Side-chain swaps in a minibinder against a Lysinibacillus PsbP domain protein

The target was a PsbP C-terminal domain-containing protein from Lysinibacillus.

Target sequence: MLKKFLSFIFIITFLVACNDDEIKIKSAEWETYLNSKYGFSVNYPPDWHIGEESDNEDGINLYVGNPDVRILTYAAHYMEEISDPYESAKNYGFDIQRITLDNGKSADLILGNLDEKVHYELVFIDNDVIYNINAEVSKSFFEKNEDILLKVIKSLDTL

Starting binder: MAIVEFDPKTAARLSPEYREELREELFRLAGMIYPDAELRVLAIEFLSRDDDGMYNYRLKLEVKGKTITMDLFTDVKLEFEEA

Structure prediction before any mutation:
């Protein structure tokens, strides 16, 4: 396998890259939300939309053109004594996985099923701030878009 | 170091003093995230003011050809010329 030469020649024939196109194209076209109050960012696909309405300054809703899909990202002051960010996992028996974000930091991914929805939630805690990406999505959306959701989640970056 | 530029239409909406204050805020936050980039402010929208005198603005930025939407939370009141 000619890794270096094939990559060089492949630049000439961009349109025929098999099995790579979906990731590269989506990655190159993604947009970024940046929140200055808590100093965090999240990348998302270009066909997703930030909500026009904001009830507070802590984050946003992301709309994917499907009313049965709810995706929220936010940060808040974290007080361990009065907050349990893992309460849903305890109450419903959701799985908790330690994952590595694109920035190299470790975070927790909470995944489970409740009723007809998939719960897919990132929890990252640093310096008394909790950062969250919370997705409540239909099973069909999850089956088709889990890789995209994971890329959104892993794109969380903090100052 | 990041460089912050304003689209001419957006620049015309703000006094030089407000542009400099906004540039400093963007340099602090976005420059730390994109340290070698030129940041271009394409649009500014006022979103809200809270009871503590803080303002929230939504900015559309361009960085390295990519679009960034920033919610800027600041104590700086930006006054716009569009009256």
């Amino acid at each position: 396998m000619l890794k270096k030469f094939l990559s060089f020649i492949f630049i000439i024939t961009f349109l025929v890259a098999c099995n790579d196109d979906e990731i590269k194209i989506k990655s190159a076209e993604w947009e970024t939300y940046l929140n200055s109050k808590y100093g965090f960012s999240v990348n998302y696909p270009p066909d997703w939309h930030i909500g026009e309405e904001s009830d507070n300054e802590d984050g946003i809703n992301l709309y994917v053109g499907n009313p049965d899909v709810r995706i929220l990202t936010y940060a808040a002051h974290y007080m361990e004594e009065i907050s349990d960010p893992y309460e849903s996992a305890k109450n419903y028996g959701f799985d908790i996985q330690r994952i590595t974000l694109d920035n190299g930091k470790s975070a927790d991914l909470i995944l489970g099923n409740l009723d007809e929805k998939v719960h897919y939630e990132l929890v990252f805690i640093d310096n008394d701030v909790i950062y969250n990406i919370n997705a409540e999505v239909s099973k069909s959306f999850f089956e088709k878009n889990e890789d995209i959701l994971l890329k959104v989640i892993k794109s969380l970056d903090t100052l | 170091m990041a460089i912050v530029e304003f689209d001419p239409k957006t620049a015309a909406r703000l006094s030089p003093e407000y542009r400099e204050e906004l540039r400093e805020e963007l340099f602090r936050l976005a420059g730390m995230i994109y340290p070698d980039a030129e940041l271009r402010v394409l649009a500014i929208e006022f979103l809200s003011r809270d009871d503590d005198g803080m303002y929230n603005y939504r900015l559309k930025l361009e960085v390295k050809g990519k679009t960034i939407t920033m919610d800027l939370f600041t104590d700086v009141k930006l006054e716009f010329e569009e009256a």

All structures and outcomes described here came from computation, and none was measured in an experiment.

(1) Carrying M70A, the binder was predicted to bind far worse than its parent, the starting design. M70, in the binder's fourth strand, had rested against target L34. Alanine still reached that leucine, and binder M32 gained contact with target L159, but the small side chain probably covered much less of the hydrophobic surface. The swap was dropped.

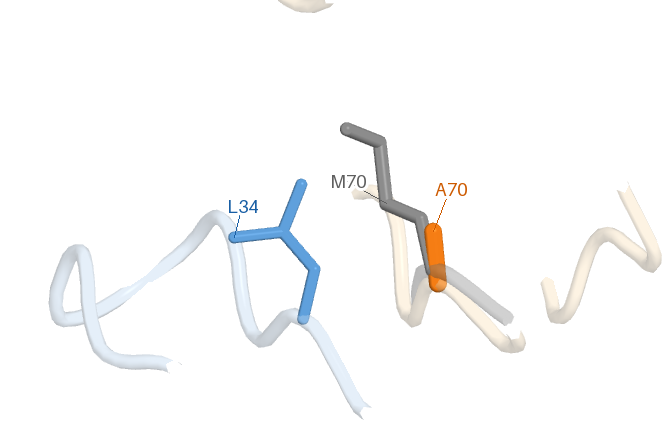
M70A beside target L34, with the old side chain gray, the new one orange and target residues blue. Each close-up shows one of several predicted models, with close polar atoms joined by dashes; the text follows the consensus of the predictions, so the two can differ.

(2) If tested, the Y34S and M70Q mutant would be expected to fall far behind the parent. Binder Y34, in a loop, had only grazed target T32, while M70 had lain against target L34. The mutant could not be placed reliably on the target. Polar glutamine may have suited the leucine poorly, but the effects of the swaps could not be separated, and neither was kept.

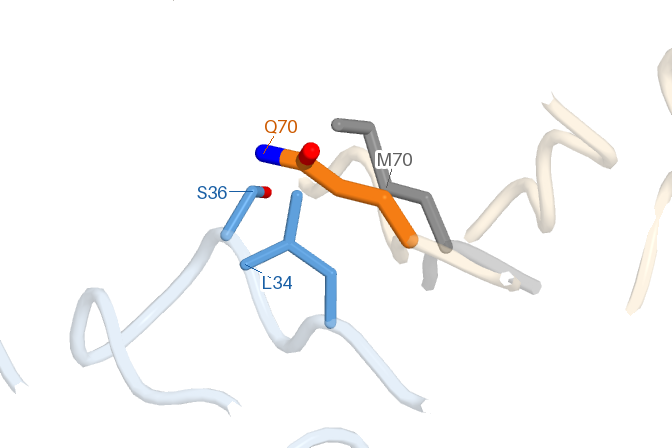
M70Q near target L34 and S36, with the mutant laid onto the parent's pose.

(3) Once R58K and I68G were made, the modelled interaction was severely undermined. Binder R58, in the third strand, had hydrogen-bonded to the backbone of target G51, and I68, in the fourth, had leaned on target T32. No dependable pose emerged. Lysine's shorter reach, or glycine's missing side chain and poor fit to strands, could have been responsible. Both were discarded.

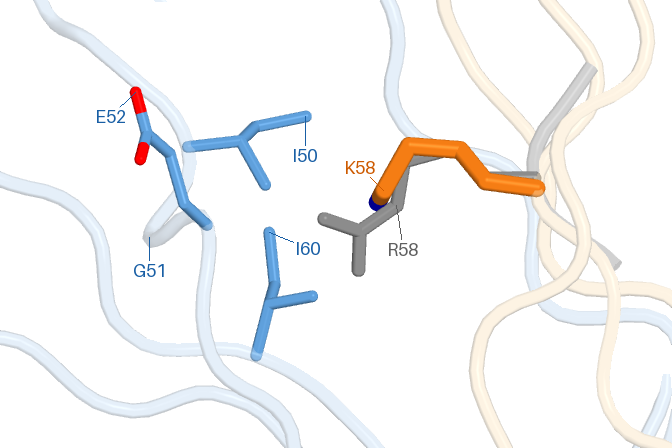
R58K near target I50, G51, E52 and I60, with the mutant laid onto the parent's pose.

(4) A30L seemed to help predicted binding. Alanine at this site in the binder's second helix had no consistent contact, whereas leucine just reached target L34, and binder I33 lost its own contact with that residue. The longer side chain may have filled space beside the target leucine. This mutant became the parent.

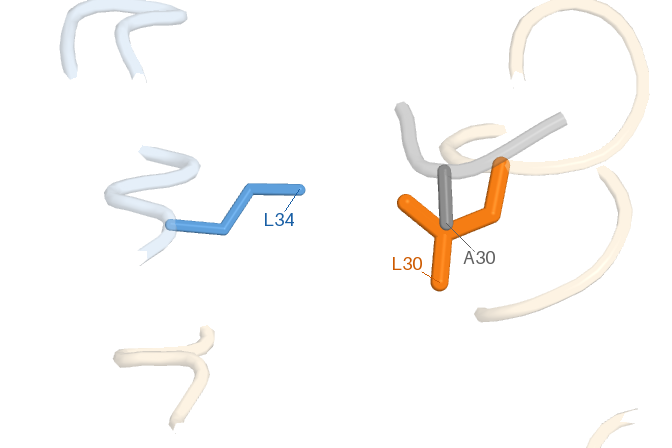
A30L beside target L34.

(5) Carrying L29I and T67R, the binder was predicted to bind better than the parent. In the second helix, I29 settled against target S36, which leucine had only brushed. In the fourth strand, R67 retained threonine's packing against target E31 and its backbone hydrogen bonding with target T32. A positive charge near E31 might have helped, although no salt bridge appeared and neither swap was tested alone. Both were carried forward.

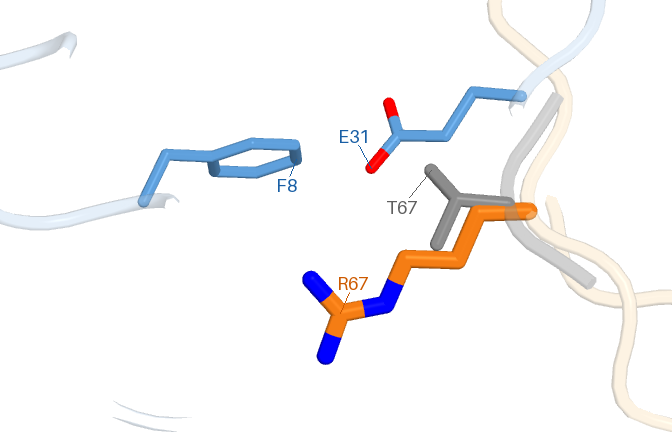
T67R with target F8 and E31.

(6) The A2L and I33R mutant would be expected to come out ahead of the parent in a binding test. Binder position 2, in a loop, made no lasting target contact before or after. R33, in the second helix, kept isoleucine's contact with target L159 and added a salt bridge to target D157. Arginine's hydrocarbon stem and charged tip suit such neighbors, offering a plausible explanation, though A2L could also have contributed. This mutant became the parent.

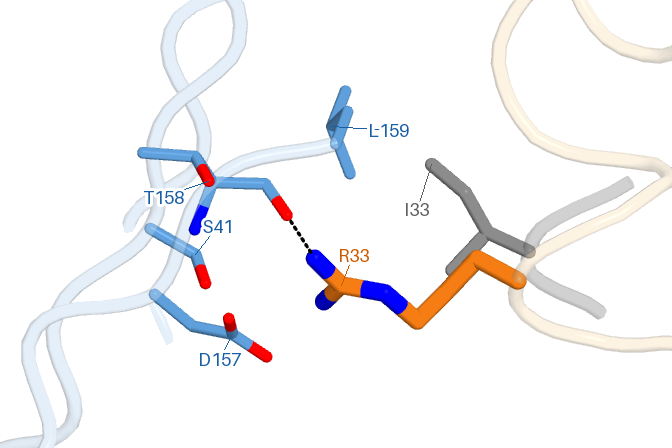
I33R among target S41, D157, T158 and L159.

(7) With L30M and F73V in place, the computed interaction was weakened. M30 only skimmed target L34, against which L30 had by now settled. At the end of the binder's fourth strand, V73 kept the backbone hydrogen bond to target S36 and the contact with target K37, but lost phenylalanine's contact with target E57. Binder S48 gained a hydrogen bond to E57, while I29 left S36. Looser packing at either swapped site could explain the decline, and the parent was retained.

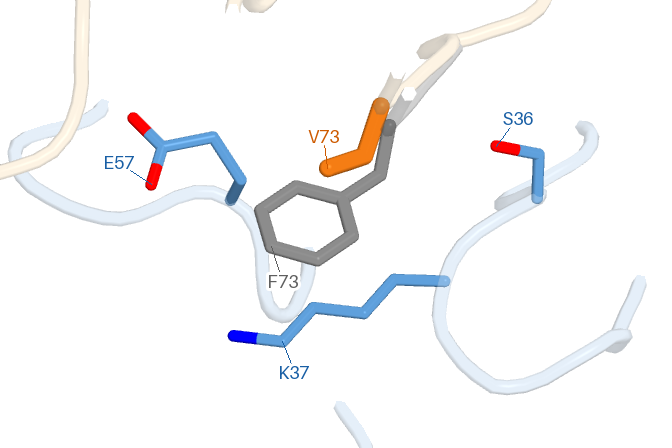
F73V with target S36, K37 and E57.

(8) L47F and R67N together seemed not to matter for predicted binding. F47, in the binder's second strand, lay against target S54 as leucine had. N67 preserved both the packing against target E31 and the backbone pairing with T32. This suggested that a positive charge at position 67 was dispensable, unless F47 compensated for its loss. Neither swap was adopted.

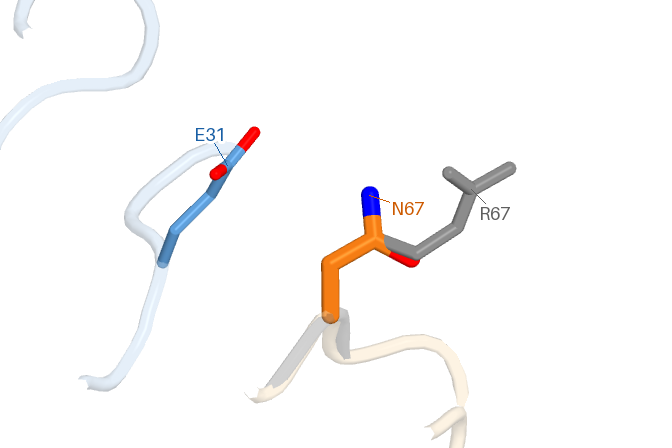
R67N beside target E31.

(9) Carrying F73G, the binder was predicted to bind worse than the parent. The backbone hydrogen bond to target S36 survived, but removing the ring ended the packing against target K37 and E57. Binder I29 and L30 also lost their contacts with target S36 and L34. The ring probably covered the hydrocarbon stems of the charged residues and may have steadied the wider interface. F73 was kept.

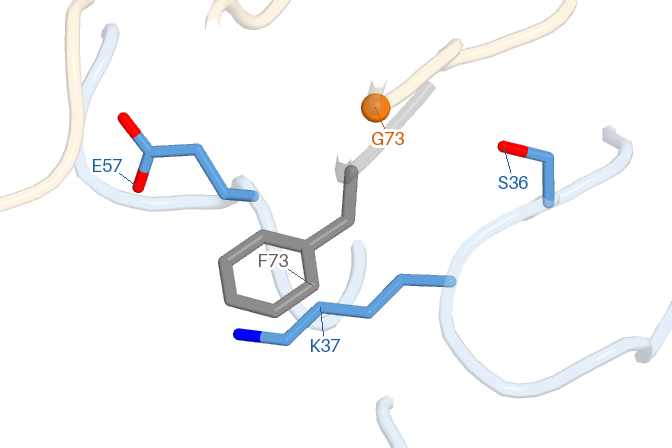
F73G with target S36, K37 and E57.

(10) If tested, the R33Y and L72R mutant would be expected to trail the parent by a wide margin. Y33 in the binder made no stable target contact, giving up the salt bridge to target D157 and the packing against L159. R72, in the fourth strand, grazed target S36 much as leucine had, and binder I29 lost contact with that serine. The missing salt bridge was a likely cost, but a charge at position 72 might also have disturbed the fold. Both swaps were rejected.

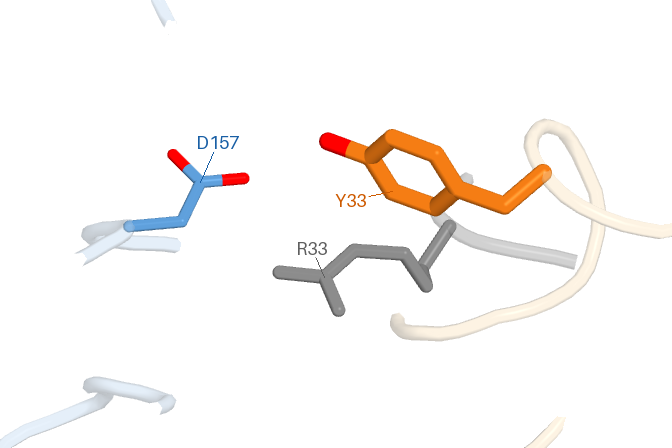
R33Y near target D157, with the parent laid onto the mutant's pose.

(11) Once L47S and F73Y were made, the modelled interaction was preserved at about the parent's level. S47 gave up leucine's contact with target S54. Y73 kept the backbone hydrogen bond to target S36 and the packing against K37, but not the contact with E57. The S54 and E57 contacts therefore appeared expendable here, perhaps because an aromatic ring remained against K37. The parent was unchanged.

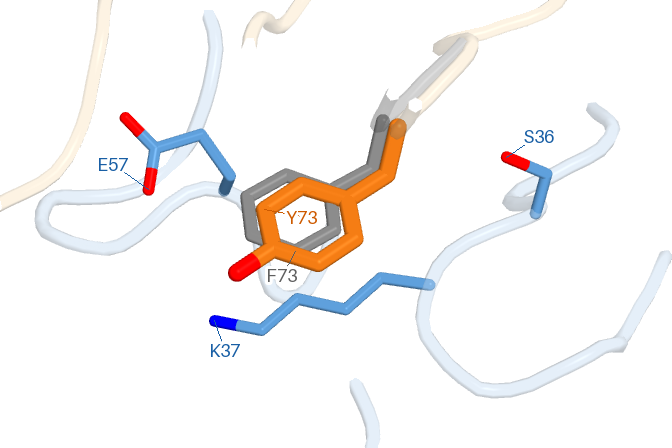
F73Y with target S36, K37 and E57.

(12) N56H with F73Q seemed to hurt predicted binding badly. Binder N56, in the third strand, had rested on target E57, whereas histidine made only glancing contact with target E52 and D55. Q73 still met E57 and hydrogen-bonded to the D55 backbone, but lost target S36 and K37. Binder D50 no longer sat near the like-charged E57, yet any relief was evidently insufficient. The changes suggested a shifted pose that could not be assigned to either swap, and both were dropped.

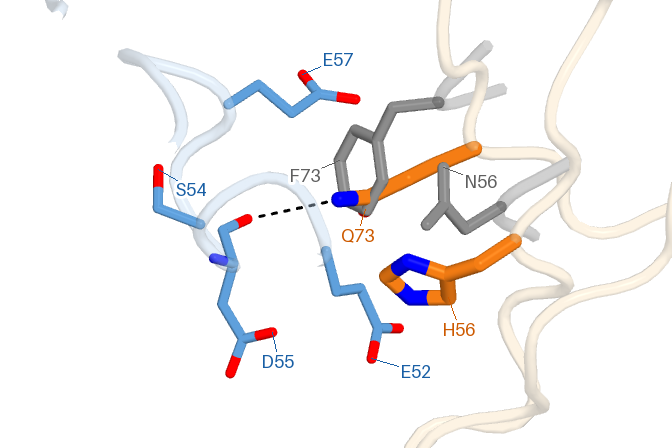
F73Q and N56H near target E52, S54, D55 and E57, with the parent laid onto the mutant's pose.

(13) Carrying R67L, the binder was predicted to bind far worse than the parent. Leucine retained the packing against target E31 and the backbone pairing with T32, so the local contacts did not explain the drop. Farther away, binder I29 and L30 lost target S36 and L34. Since threonine, arginine and asparagine had all been accommodated, this site beside a glutamate may have needed a polar group. R67 stayed.

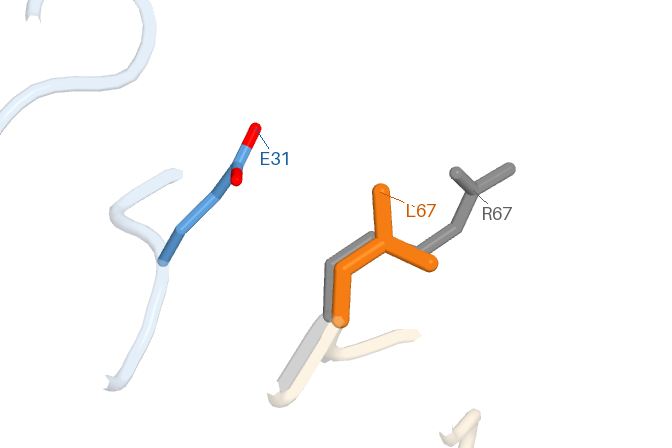
R67L beside target E31.

(14) In a binding test, L72F would be expected to come out behind the parent. Phenylalanine, like leucine, made only marginal contact with target S36, but binder I29 and L30 again lost their contacts with S36 and L34. The bulkier ring may have displaced the binder's helix, as arginine at this position might also have done. The swap was not kept.

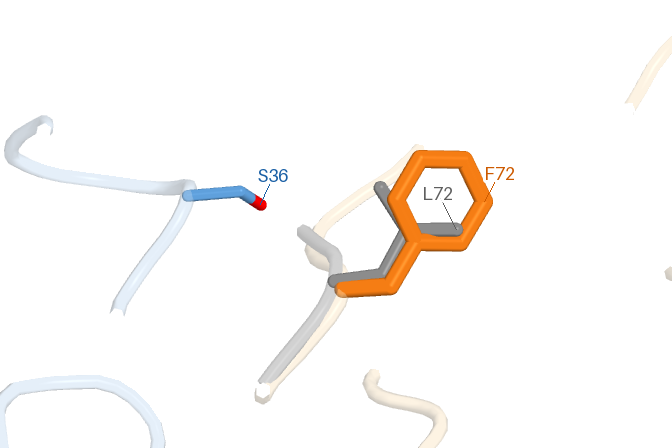
L72F beside target S36.

(15) Once M70R was made, the computed interaction was greatly weakened. Methionine had lain against target L34, and the arginine mutant had no trustworthy placement. Together with the alanine and glutamine mutants, this suggested that the site required a side chain both sizeable and nonpolar. The parent was retained.

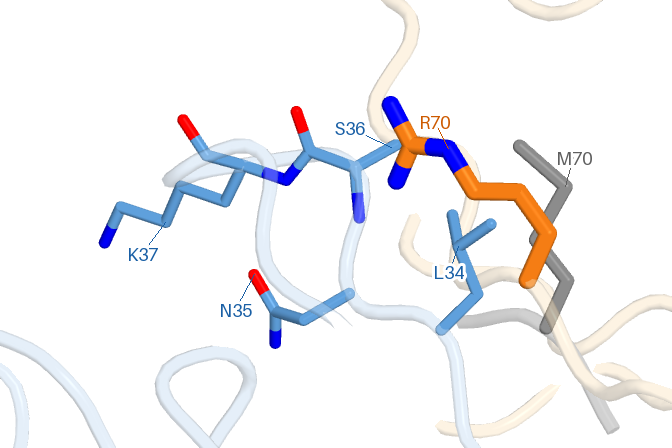
M70R near target L34, N35, S36 and K37, with the mutant laid onto the parent's pose.

The best design overall was mutant 6, which carried A2L, L29I, A30L, I33R and T67R. It was predicted to bind far better than the starting design, and its interface was modelled with confidence.

Final binder: MLIVEFDPKTAARLSPEYREELREELFRILGMRYPDAELRVLAIEFLSRDDDGMYNYRLKLEVKGKRITMDLFTDVKLEFEEA

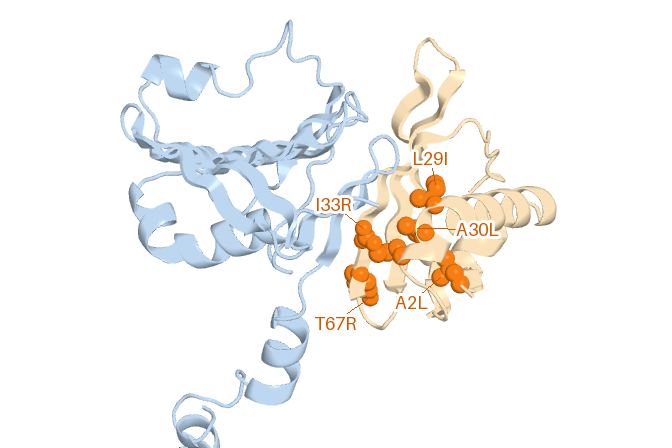
The final complex, with the target pale blue, the binder pale orange and side chains differing from the start as orange spheres.

Against this target, the predictions favored a binder strand paired through the backbones of positions 67, 69 and 71 with target T32, L34 and S36. The side chains of binder T69 and D71 met target I50 and Y33 but were never varied. Around target L34, the preference was for hydrophobic cover from methionine at binder position 70 and leucine at 30. Position 67 favored a polar residue beside target E31, and position 73 an aromatic ring against target K37. With support only from paired swaps, the predictions also favored isoleucine at 29 against target S36, arginine at 33 reaching target D157 and L159, and retention of binder N56, R58 and I68. Position 47 appeared tolerant. The changes to avoid were small, polar or charged residues at 70, leucine at 67, loss of the ring at 73, and added bulk at 72. Several weaker mutants also lost helix contacts with target L34 and S36, so the predictions favored keeping the binder's helix and strand seated together.